# Design review: a nanobody against a Glomeromycetes Carbohydrate-Binding Module Family 13 protein

The starting design is a 113-residue nanobody that sits on a patch of loops, strands and a short stretch of helix on its target, a Carbohydrate-Binding Module Family 13 protein from Glomeromycetes. All structures here are predicted, and every binding outcome is inferred from them rather than measured.

Target sequence: MRSLFFIEAKHSGKVFDVATGSRENGAKIIQYIKKSMDDPTVDNQLWYFNNGAIYNENSDLVIDVSDANIQNDTQIIQYENNPECSDNQRWTYNEHDKTISLKAHPNFVLDVKGSSQDDRAPIILYNKNVTPNQQFILRYINK

Starting design: DVQLVESGGGLVQPGGSLRLSCAASESIAGINSMAWYRQGPGEQRELVAVITRRGRTDYADSVKGRFTISRDNAKNMVYLLMSNLRPEDTAVYYCNRLFRGPWGQGTQVTVSS

Predicted complex (target, then binder):
């Protein structure tokens, strides 16, 4: 059954957020201070897995590597799920080291750019080094 | 807050069918996950079915193949079509956003021979 969660960066305690609460393709994923569940806009910080894709509860779009550029520093966005050509949209959560890697390119992981502590710091694709800015805790809201 | 009113429950024999309705007081088109829950006597409320605004669905294992969730965003309605009902489906059924309150009155479904 579906479970909703925040994706919390270990180094900063901030969570994945779709910039401006956008529901549009191409909107950037950033880190931001965690919203309370009483905040009517909290859905842009809530996510769920489905068949290897990570869906945003606000937009029903998936975490996507922009333009499928599998290289360091590529911006992470939300985009429509592509069931047929989706290597840039399929992720594995690695329980043992808390990284989120591309299934097709497991040495590339989600990363908070520059280990920034700031709101609005971009989420990027980067080579795996398992530093705290590449480690994420899934904070489930199932009550 | 969106108010949700459940209806369509009743007494039915095993193997029967019912269609539950959930009427929302405001537009649901901007709400992604809408859900049906149920709470049996002395049990915790459990998630039964989910539908997203794009029509993707998910079901509890106990109801897969027997229940169908649907939504009509233009009418602000969510439905649960229940078929091949069993005594263990007896519960109060609630409609809501996924993992959110507040809860309505629900609608009672009783499956008894």
């Amino acid at each position: 059954m579906r479970s909703l969660f925040f994706i919390e960066a270990k180094h900063s305690g901030k969570v994945f957020d779709v910039a401006t609460g956008s529901r549009e393709n191409g909107a950037k994923i950033i880190q931001y201070i965690k919203k309370s569940m009483d905040d009517p806009t909290v859905d842009n910080q809530l996510w769920y897995f489905n068949n290897g894709a990570i869906y945003n509860e606000n937009s029903d779009l998936v975490i996507d590597v922009s333009d499928a550029n599998i290289q360091n520093d590529t911006q992470i966005i939300q985009y429509e799920n592509n069931p047929e050509c989706s290597d840039n949209q399929r992720w594995t959560y690695n329980e043992h080291d808390k990284t989120i890697s591309l299934k097709a390119h497991p040495n590339f992981v989600l990363d908070v750019k520059g280990s920034s502590q700031d709101d609005r710091a971009p989420i990027i694709l980067y080579n795996k080094n398992v530093t705290p800015n590449q480690q994420f805790i899934l904070r489930y809201i199932n009550k | 807050d969106v108010q949700l009113v459940e209806s369509g429950g009743g007494l039915v024999q095993p193997g029967g069918s019912l269609r539950l309705s959930c009427a929302a007081s405001e537009s649901i088109a901007g709400i992604n996950s809408m859900a049906w829950y149920r709470q049996g006597p002395g049990e915790q409320r459990e998630l039964v079915a989910v539908i997203t605004r794009r029509g993707r669905t998910d079901y509890a294992d106990s109801v897969k193949g027997r229940f169908t969730i649907s939504r009509d965003n233009a009418k602000n309605m969510v439905y649960l079509l229940m078929s091949n009902l069993r005594p263990e489906d007896t519960a109060v059924y609630y409609c809501n956003r996924l993992f959110r309150g507040p809860w309505g009155q629900g609608t009672q479904v009783t499956v008894s021979s």

Numbering is sequential along each chain and follows no antibody scheme.

In the binder's CDR1, N32 and S33 hydrogen-bond to target E57, S33 also bonds to target R2, and the G30 backbone bonds to target R23. CDR2 gathers around target D60, which takes a hydrogen bond from binder T52 and a salt bridge from binder R56. Binder L47 and D58 rest against target M1. In CDR3, L98 and F99 lie against target L4 and its neighbours, while R97 and R100 pair with target D43.

Each mutant is made from the best design so far, called the parent, and compared with it.

## R53K, D58R and R100Y

With R53K, D58R and R100Y, the binder is predicted to bind far more weakly than the parent. It has no reliable pose, so only the old contacts offer clues.

Binder D58 hydrogen-bonds to the backbone of target R2, and arginine would put a positive charge beside that basic residue. R100Y removes a salt bridge to target D43, while R53K keeps a like charge near target R23. The blame cannot be divided among them, and none is kept.

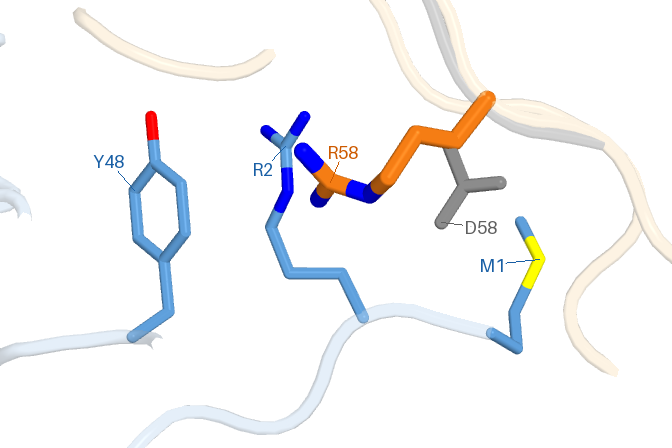
D58R laid onto the parent's pose near target M1, R2 and Y48, with the old side chain gray, the new one orange and target residues blue. Here and below, any dashes link polar atoms that lie close in one sampled model; the text counts only contacts that most of the models share.

## R54K

If the binder carries R54K, it is expected to bind about as strongly as the parent. Binder R54, in CDR2, lies against target D60 and forms a salt bridge with target E80. The lysine only grazes target S59, D60 and L61, while binder R53 gains a hydrogen bond to the backbone of target S59. Either the salt bridge is worth little or the new bond offsets its loss. The parent stays.

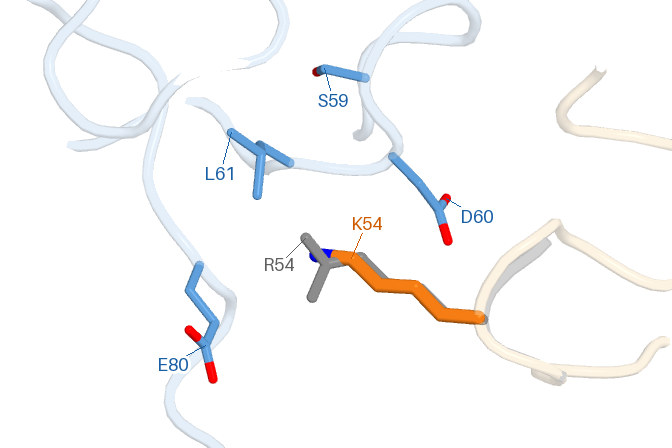
R54K beside target S59, D60, L61 and E80.

## R54Y

The R54Y mutant seems, as modelled, to bind about as strongly as the parent. Tyrosine gives up the salt bridge to target E80 but keeps the packing against target D60, which gains a hydrogen bond from binder N32. Together with the lysine result, this suggests that position 54 does not need a positive charge. R54Y is not carried forward.

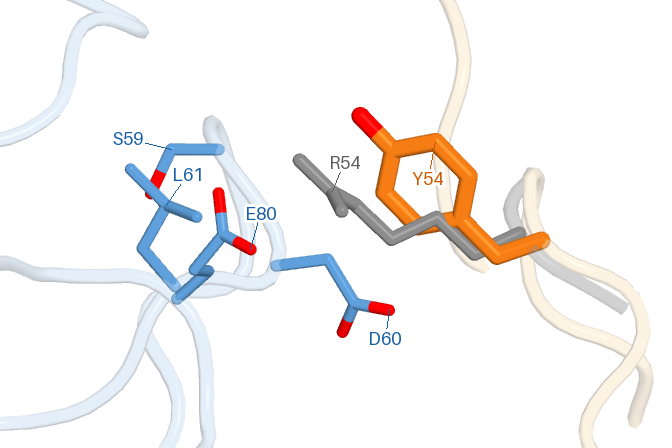
R54Y beside target S59, D60, L61 and E80.

## F99G

The predicted affinity conferred by F99G exceeds that of the parent. This CDR3 phenylalanine touches both ends of the target chain, at S3 and L4 and at I141 and N142. Glycine keeps only a faint contact with target N142.

Other binder residues gain packing, however: R100 against target L4 and L46, and R53 against target R23. Removing the ring, or making the backbone more flexible, may let the loops settle better. A side chain with many contacts is not necessarily a helpful one. The F99G mutant becomes the parent.

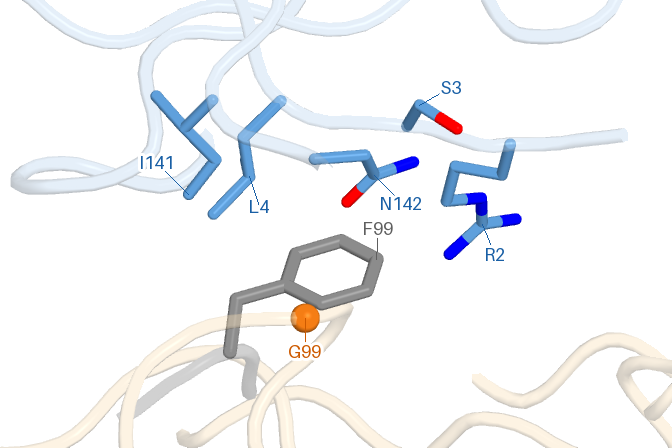
F99G with target R2, S3, L4, I141 and N142.

## S33Q, T52D and R97H

As long as S33Q, T52D and R97H are included together, the binder is expected to fall far short of the parent. No dependable placement emerges for this mutant.

In the parent, binder S33 holds target E57 through both backbone and side chain, an arrangement the longer glutamine may not fit. T52D replaces a hydrogen-bond partner of target D60 with a like charge. R97H largely removes a positive charge that pairs with target D43 in the starting design. Any of these could hurt, and all are dropped.

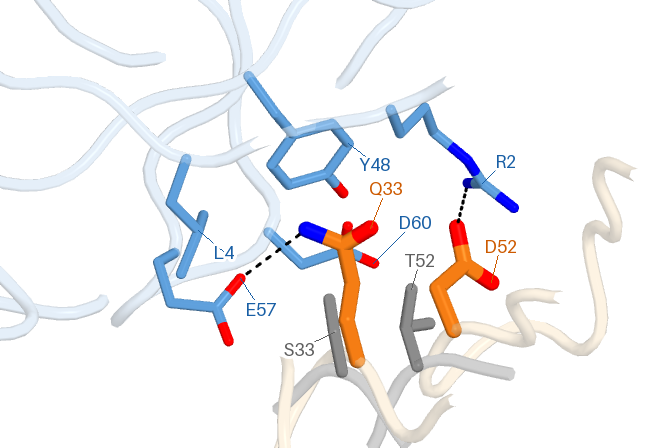
S33Q and T52D with target R2, L4, Y48, E57 and D60.

## G30Y, S33H and R53D

Evaluated together, G30Y, S33H and R53D give much weaker predicted binding than the parent. The mutant's position on the target is uncertain.

Binder G30 and S33 are small CDR1 residues whose backbones bond to target R23 and E57 respectively, and rings could obstruct so close an approach. R53D looks like a cure for the repulsion with target R23, but it also adds an acid to a loop that faces target D60. None is tested alone, and the parent stands.

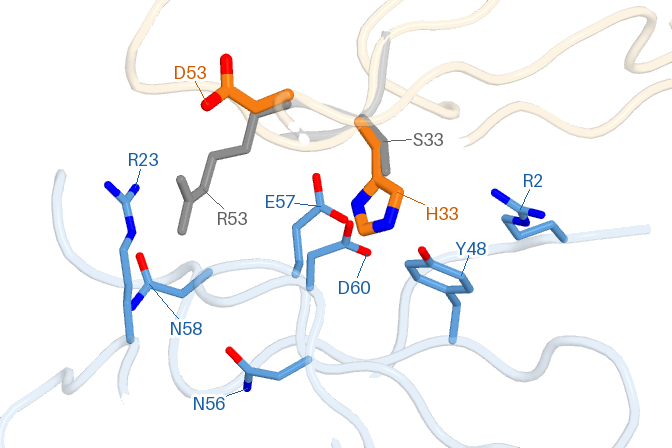
S33H and R53D laid onto the parent's pose, with target residues including R23, E57 and D60.

## R56I

If this parent receives R56I, it is predicted to bind the target far less strongly. Binder R56 forms a salt bridge with target D60, hydrogen-bonds to target Y48 and lies against target Y55. Isoleucine can supply neither polar interaction, and the mutant finds no convincing pose. In this setting, the arginine's bonds appear to outweigh its closeness to the like charge of target R2. The parent is unchanged.

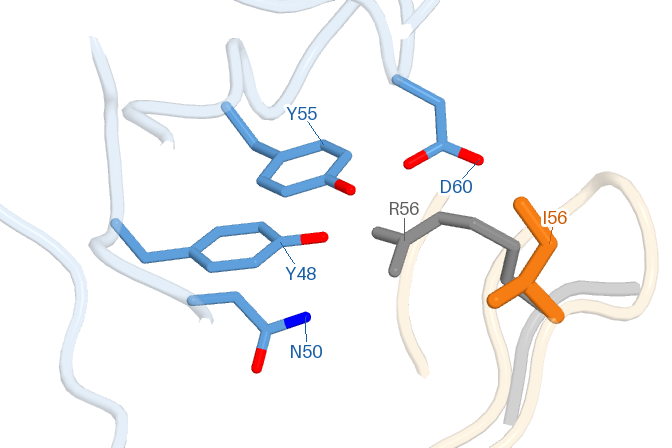
R56I laid onto the parent's pose near target Y48, N50, Y55 and D60.

## T52R, R54I and R56I

It seems from the predictions that the mutant with T52R, R54I and R56I binds more strongly than the parent. The pose shifts, and these CDR2 positions trade polar bonds for packing. Binder R52 lies against target Y48, binder I54 against target Y55 and D60, and binder I56 against target N50 and Y55.

Binder N32 exchanges its packing on target D60 for a hydrogen bond, and framework Y37 now touches and hydrogen-bonds to target N142. Binder G30 loses its bond to target R23, and binder R53 its packing there.

R56I, very damaging alone, is thus part of a better design when its neighbours change too. The shifted pose plausibly lets nonpolar side chains cover the target's tyrosines. All three substitutions pass into the new parent.

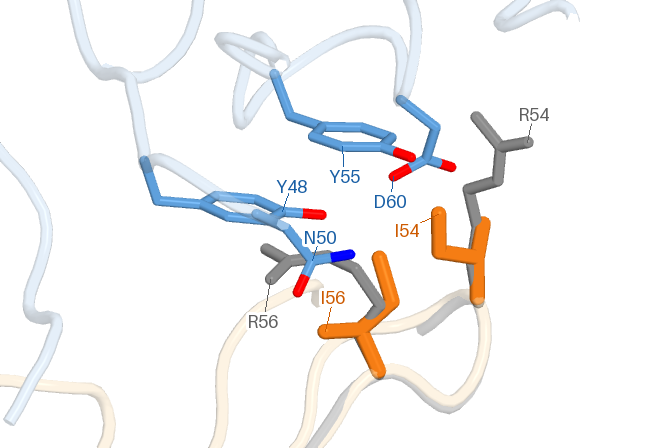
R56I and R54I with target Y48, N50, Y55 and D60, the old binder laid onto the new pose.

## S33V, R52L and D58Y

The computed affinity conferred by S33V, R52L and D58Y trails the parent's by a wide margin, and the mutant cannot be placed with confidence. Valine lacks the hydroxyl that binder S33 offers to target E57. Leucine shortens and neutralizes the side chain against target Y48, and tyrosine replaces a small acid beside target M1 with a large ring. This mutant does not separate those effects, and it is set aside.

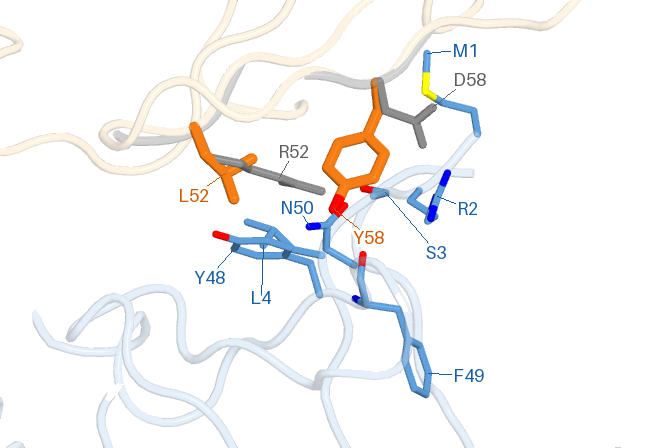
R52L and D58Y laid onto the parent's pose, with target residues including M1, R2 and Y48.

## R100N

With R100N included, the binder is predicted to underperform the parent severely. In the parent's CDR3, R100 forms salt bridges with target D43 and E57 and rests against target M37. The short, neutral asparagine merely brushes target M37 and D38.

Binder L98 picks up contact with target S3, while binder Y37 loses its packing against target N142. The lost salt bridges are the likeliest cause, since this acidic patch suits a long, positive side chain. R100 stays.

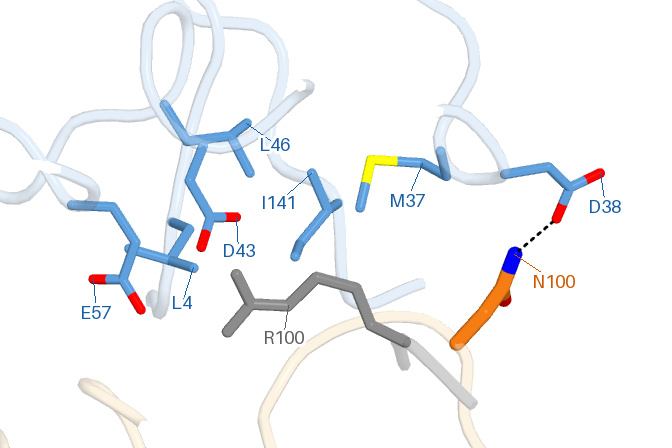
R100N among target residues including M37, D38, D43 and E57.

## D58Y

Evaluated alone, D58Y is predicted to bind far more weakly than the parent. Binder D58 sits against target M1, and with tyrosine there no trustworthy pose remains. The ring may be too bulky, or a negative charge may be needed near the target's amino terminus and R2. D58Y could by itself account for the loss seen when it accompanies S33V and R52L, though that does not clear those two. It is not kept.

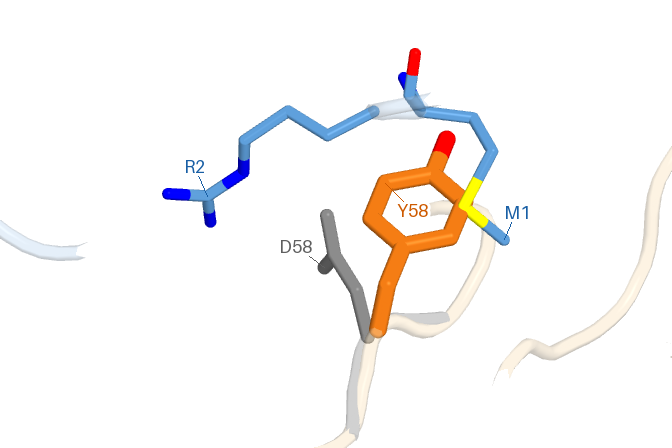
D58Y laid onto the parent's pose beside target M1 and R2.

## R52T

If R52T restores the starting threonine, the binder is expected to bind much less strongly than the parent. Threonine still touches target Y48, so the contacts do not explain the drop. The reversion does isolate position 52, showing that binder I54 and I56 do not deliver their predicted gain without the arginine. R52 stays.

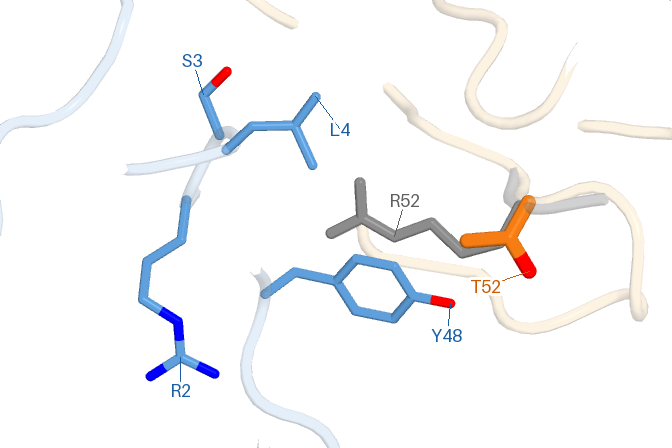
R52T with target R2, S3, L4 and Y48.

## R52K

The R52K mutant appears in the models to bind far less strongly than the parent, and it has no well-defined pose. Lysine keeps the positive charge, so charge alone is not enough. Arginine's flat guanidinium group can lie against an aromatic ring and donate hydrogen bonds in several directions, which may be why it suits the site beside target Y48. The parent is retained.

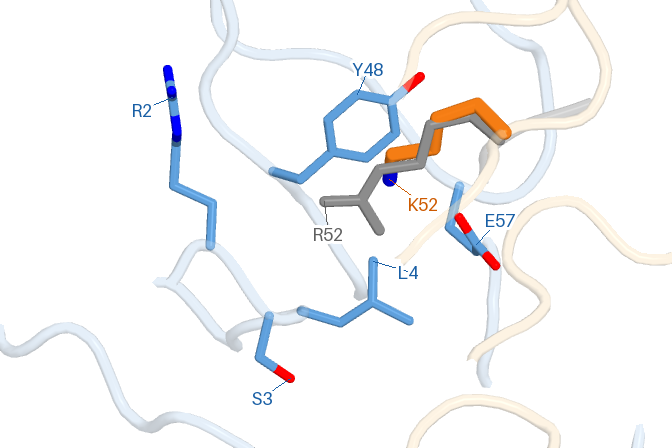
R52K laid onto the parent's pose near target R2, S3, L4, Y48 and E57.

## V50Y

The modelled affinity with V50Y falls far below that of the parent. Binder V50, in CDR2, hardly reaches target M1. Tyrosine presses against target M1 and S3, and binder R52 gains a salt bridge to target E57.

In exchange, binder Y37 loses its hold on target N142, and binder R53 loses a hydrogen bond to the backbone of target N58. The larger ring may act as a wedge, adding local contact while unsettling the rest of the interface. V50 stays.

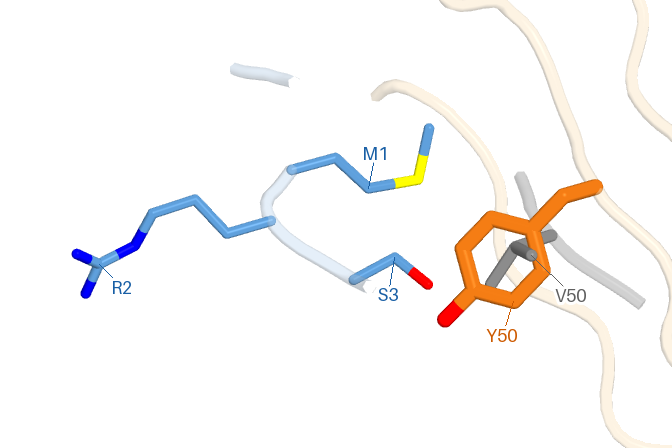
V50Y beside target M1, R2 and S3.

## I56F

With I56F in place, the binder is expected to track the parent closely. Phenylalanine keeps the isoleucine's packing against target N50 and Y55 and also reaches target Y48. In this pose the position seems to accept either a branched or an aromatic hydrophobe, with no reward for the extra contact. The parent keeps I56.

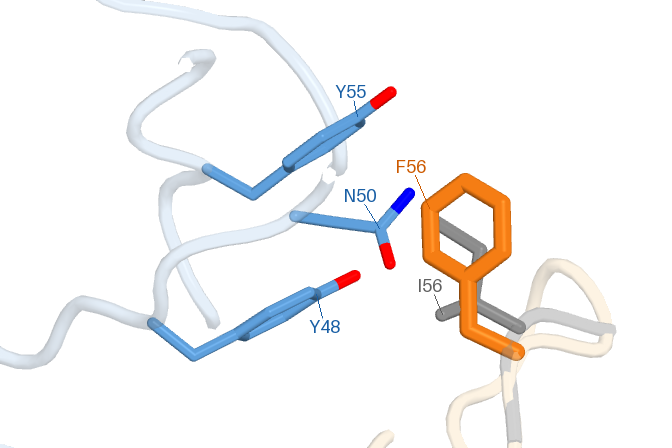
I56F with target Y48, N50 and Y55.

## D58E

Evaluated against the parent, the D58E mutant is predicted to bind more strongly. Aspartate rests against target M1, whereas glutamate only skims target M1, R2, S3 and F49. Binder Y37 also loses its hydrogen bond and packing with target N142.

These contacts do not account for the gain. One possibility is that the longer acid places its charge better near the target's basic amino-terminal end, which would fit the poor results of the mutants with tyrosine or arginine here. D58E joins the parent.

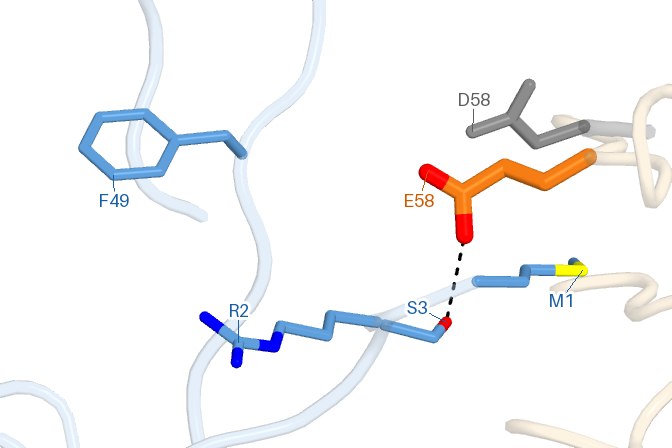
D58E with target M1, R2, S3 and F49.

## G30D, I56N and L98N

If the binder takes on G30D, I56N and L98N, it is predicted to bind far less strongly than the parent, with no reliable pose. The asparagines put polar amides where binder I56 covers target N50 and Y55 and where binder L98 covers target L4. Binder G30 has no lasting target contact in the parent, although aspartate could alter the shape of CDR1. Lost hydrophobic packing is a reasonable guess, but no substitution is isolated. None is kept.

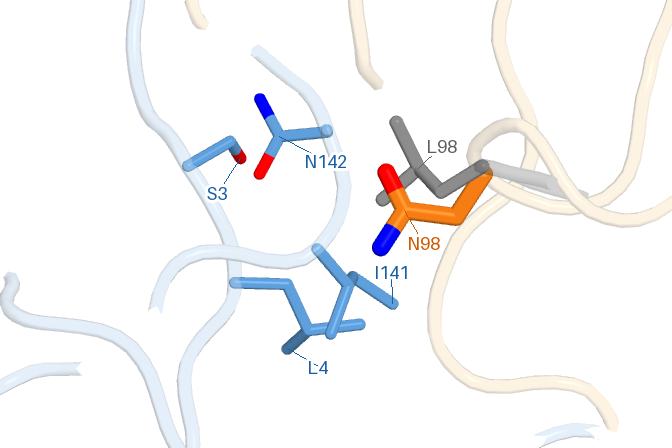
L98N laid onto the parent's pose near target S3, L4, I141 and N142.

## The design with T52R, R54I, R56I, D58E and F99G

The best design overall carries T52R, R54I, R56I, D58E and F99G. It is predicted to bind far more strongly than the starting design, and its interface is modelled with confidence.

Final design: DVQLVESGGGLVQPGGSLRLSCAASESIAGINSMAWYRQGPGEQRELVAVIRRIGITEYADSVKGRFTISRDNAKNMVYLLMSNLRPEDTAVYYCNRLGRGPWGQGTQVTVSS

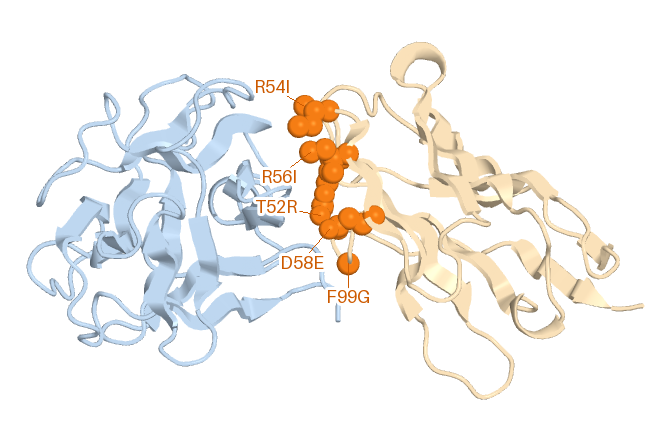
The whole final complex, with the target pale blue, the binder pale orange and the side chains that differ from the start as orange spheres.

## What this target wants from a binder

The predictions favor arginine at binder positions 52 and 100. R100 pairs with target D43 and E57. R52 lies against target Y48 and, in the final design, hydrogen-bonds to target S3; neither lysine nor threonine replaces it.

Alongside R52, they favor hydrophobic side chains at binder positions 54 and 56, over target Y55, with isoleucine or phenylalanine serving at 56. These CDR2 choices are best transferred as a set. Near the ends of the target chain, the predictions prefer glutamate to aspartate at binder position 58, and glycine to phenylalanine at 99.

The final interface also uses binder N32 and S33 to hydrogen-bond to target E57, binder R53 to pair with target D60, and binder L98 to cover target L4. Keeping them is prudent, although none is substituted on its own.

The predictions disfavor tyrosine at binder positions 50 and 58, a short neutral residue such as asparagine at 100, and isoleucine at 56 without arginine at 52.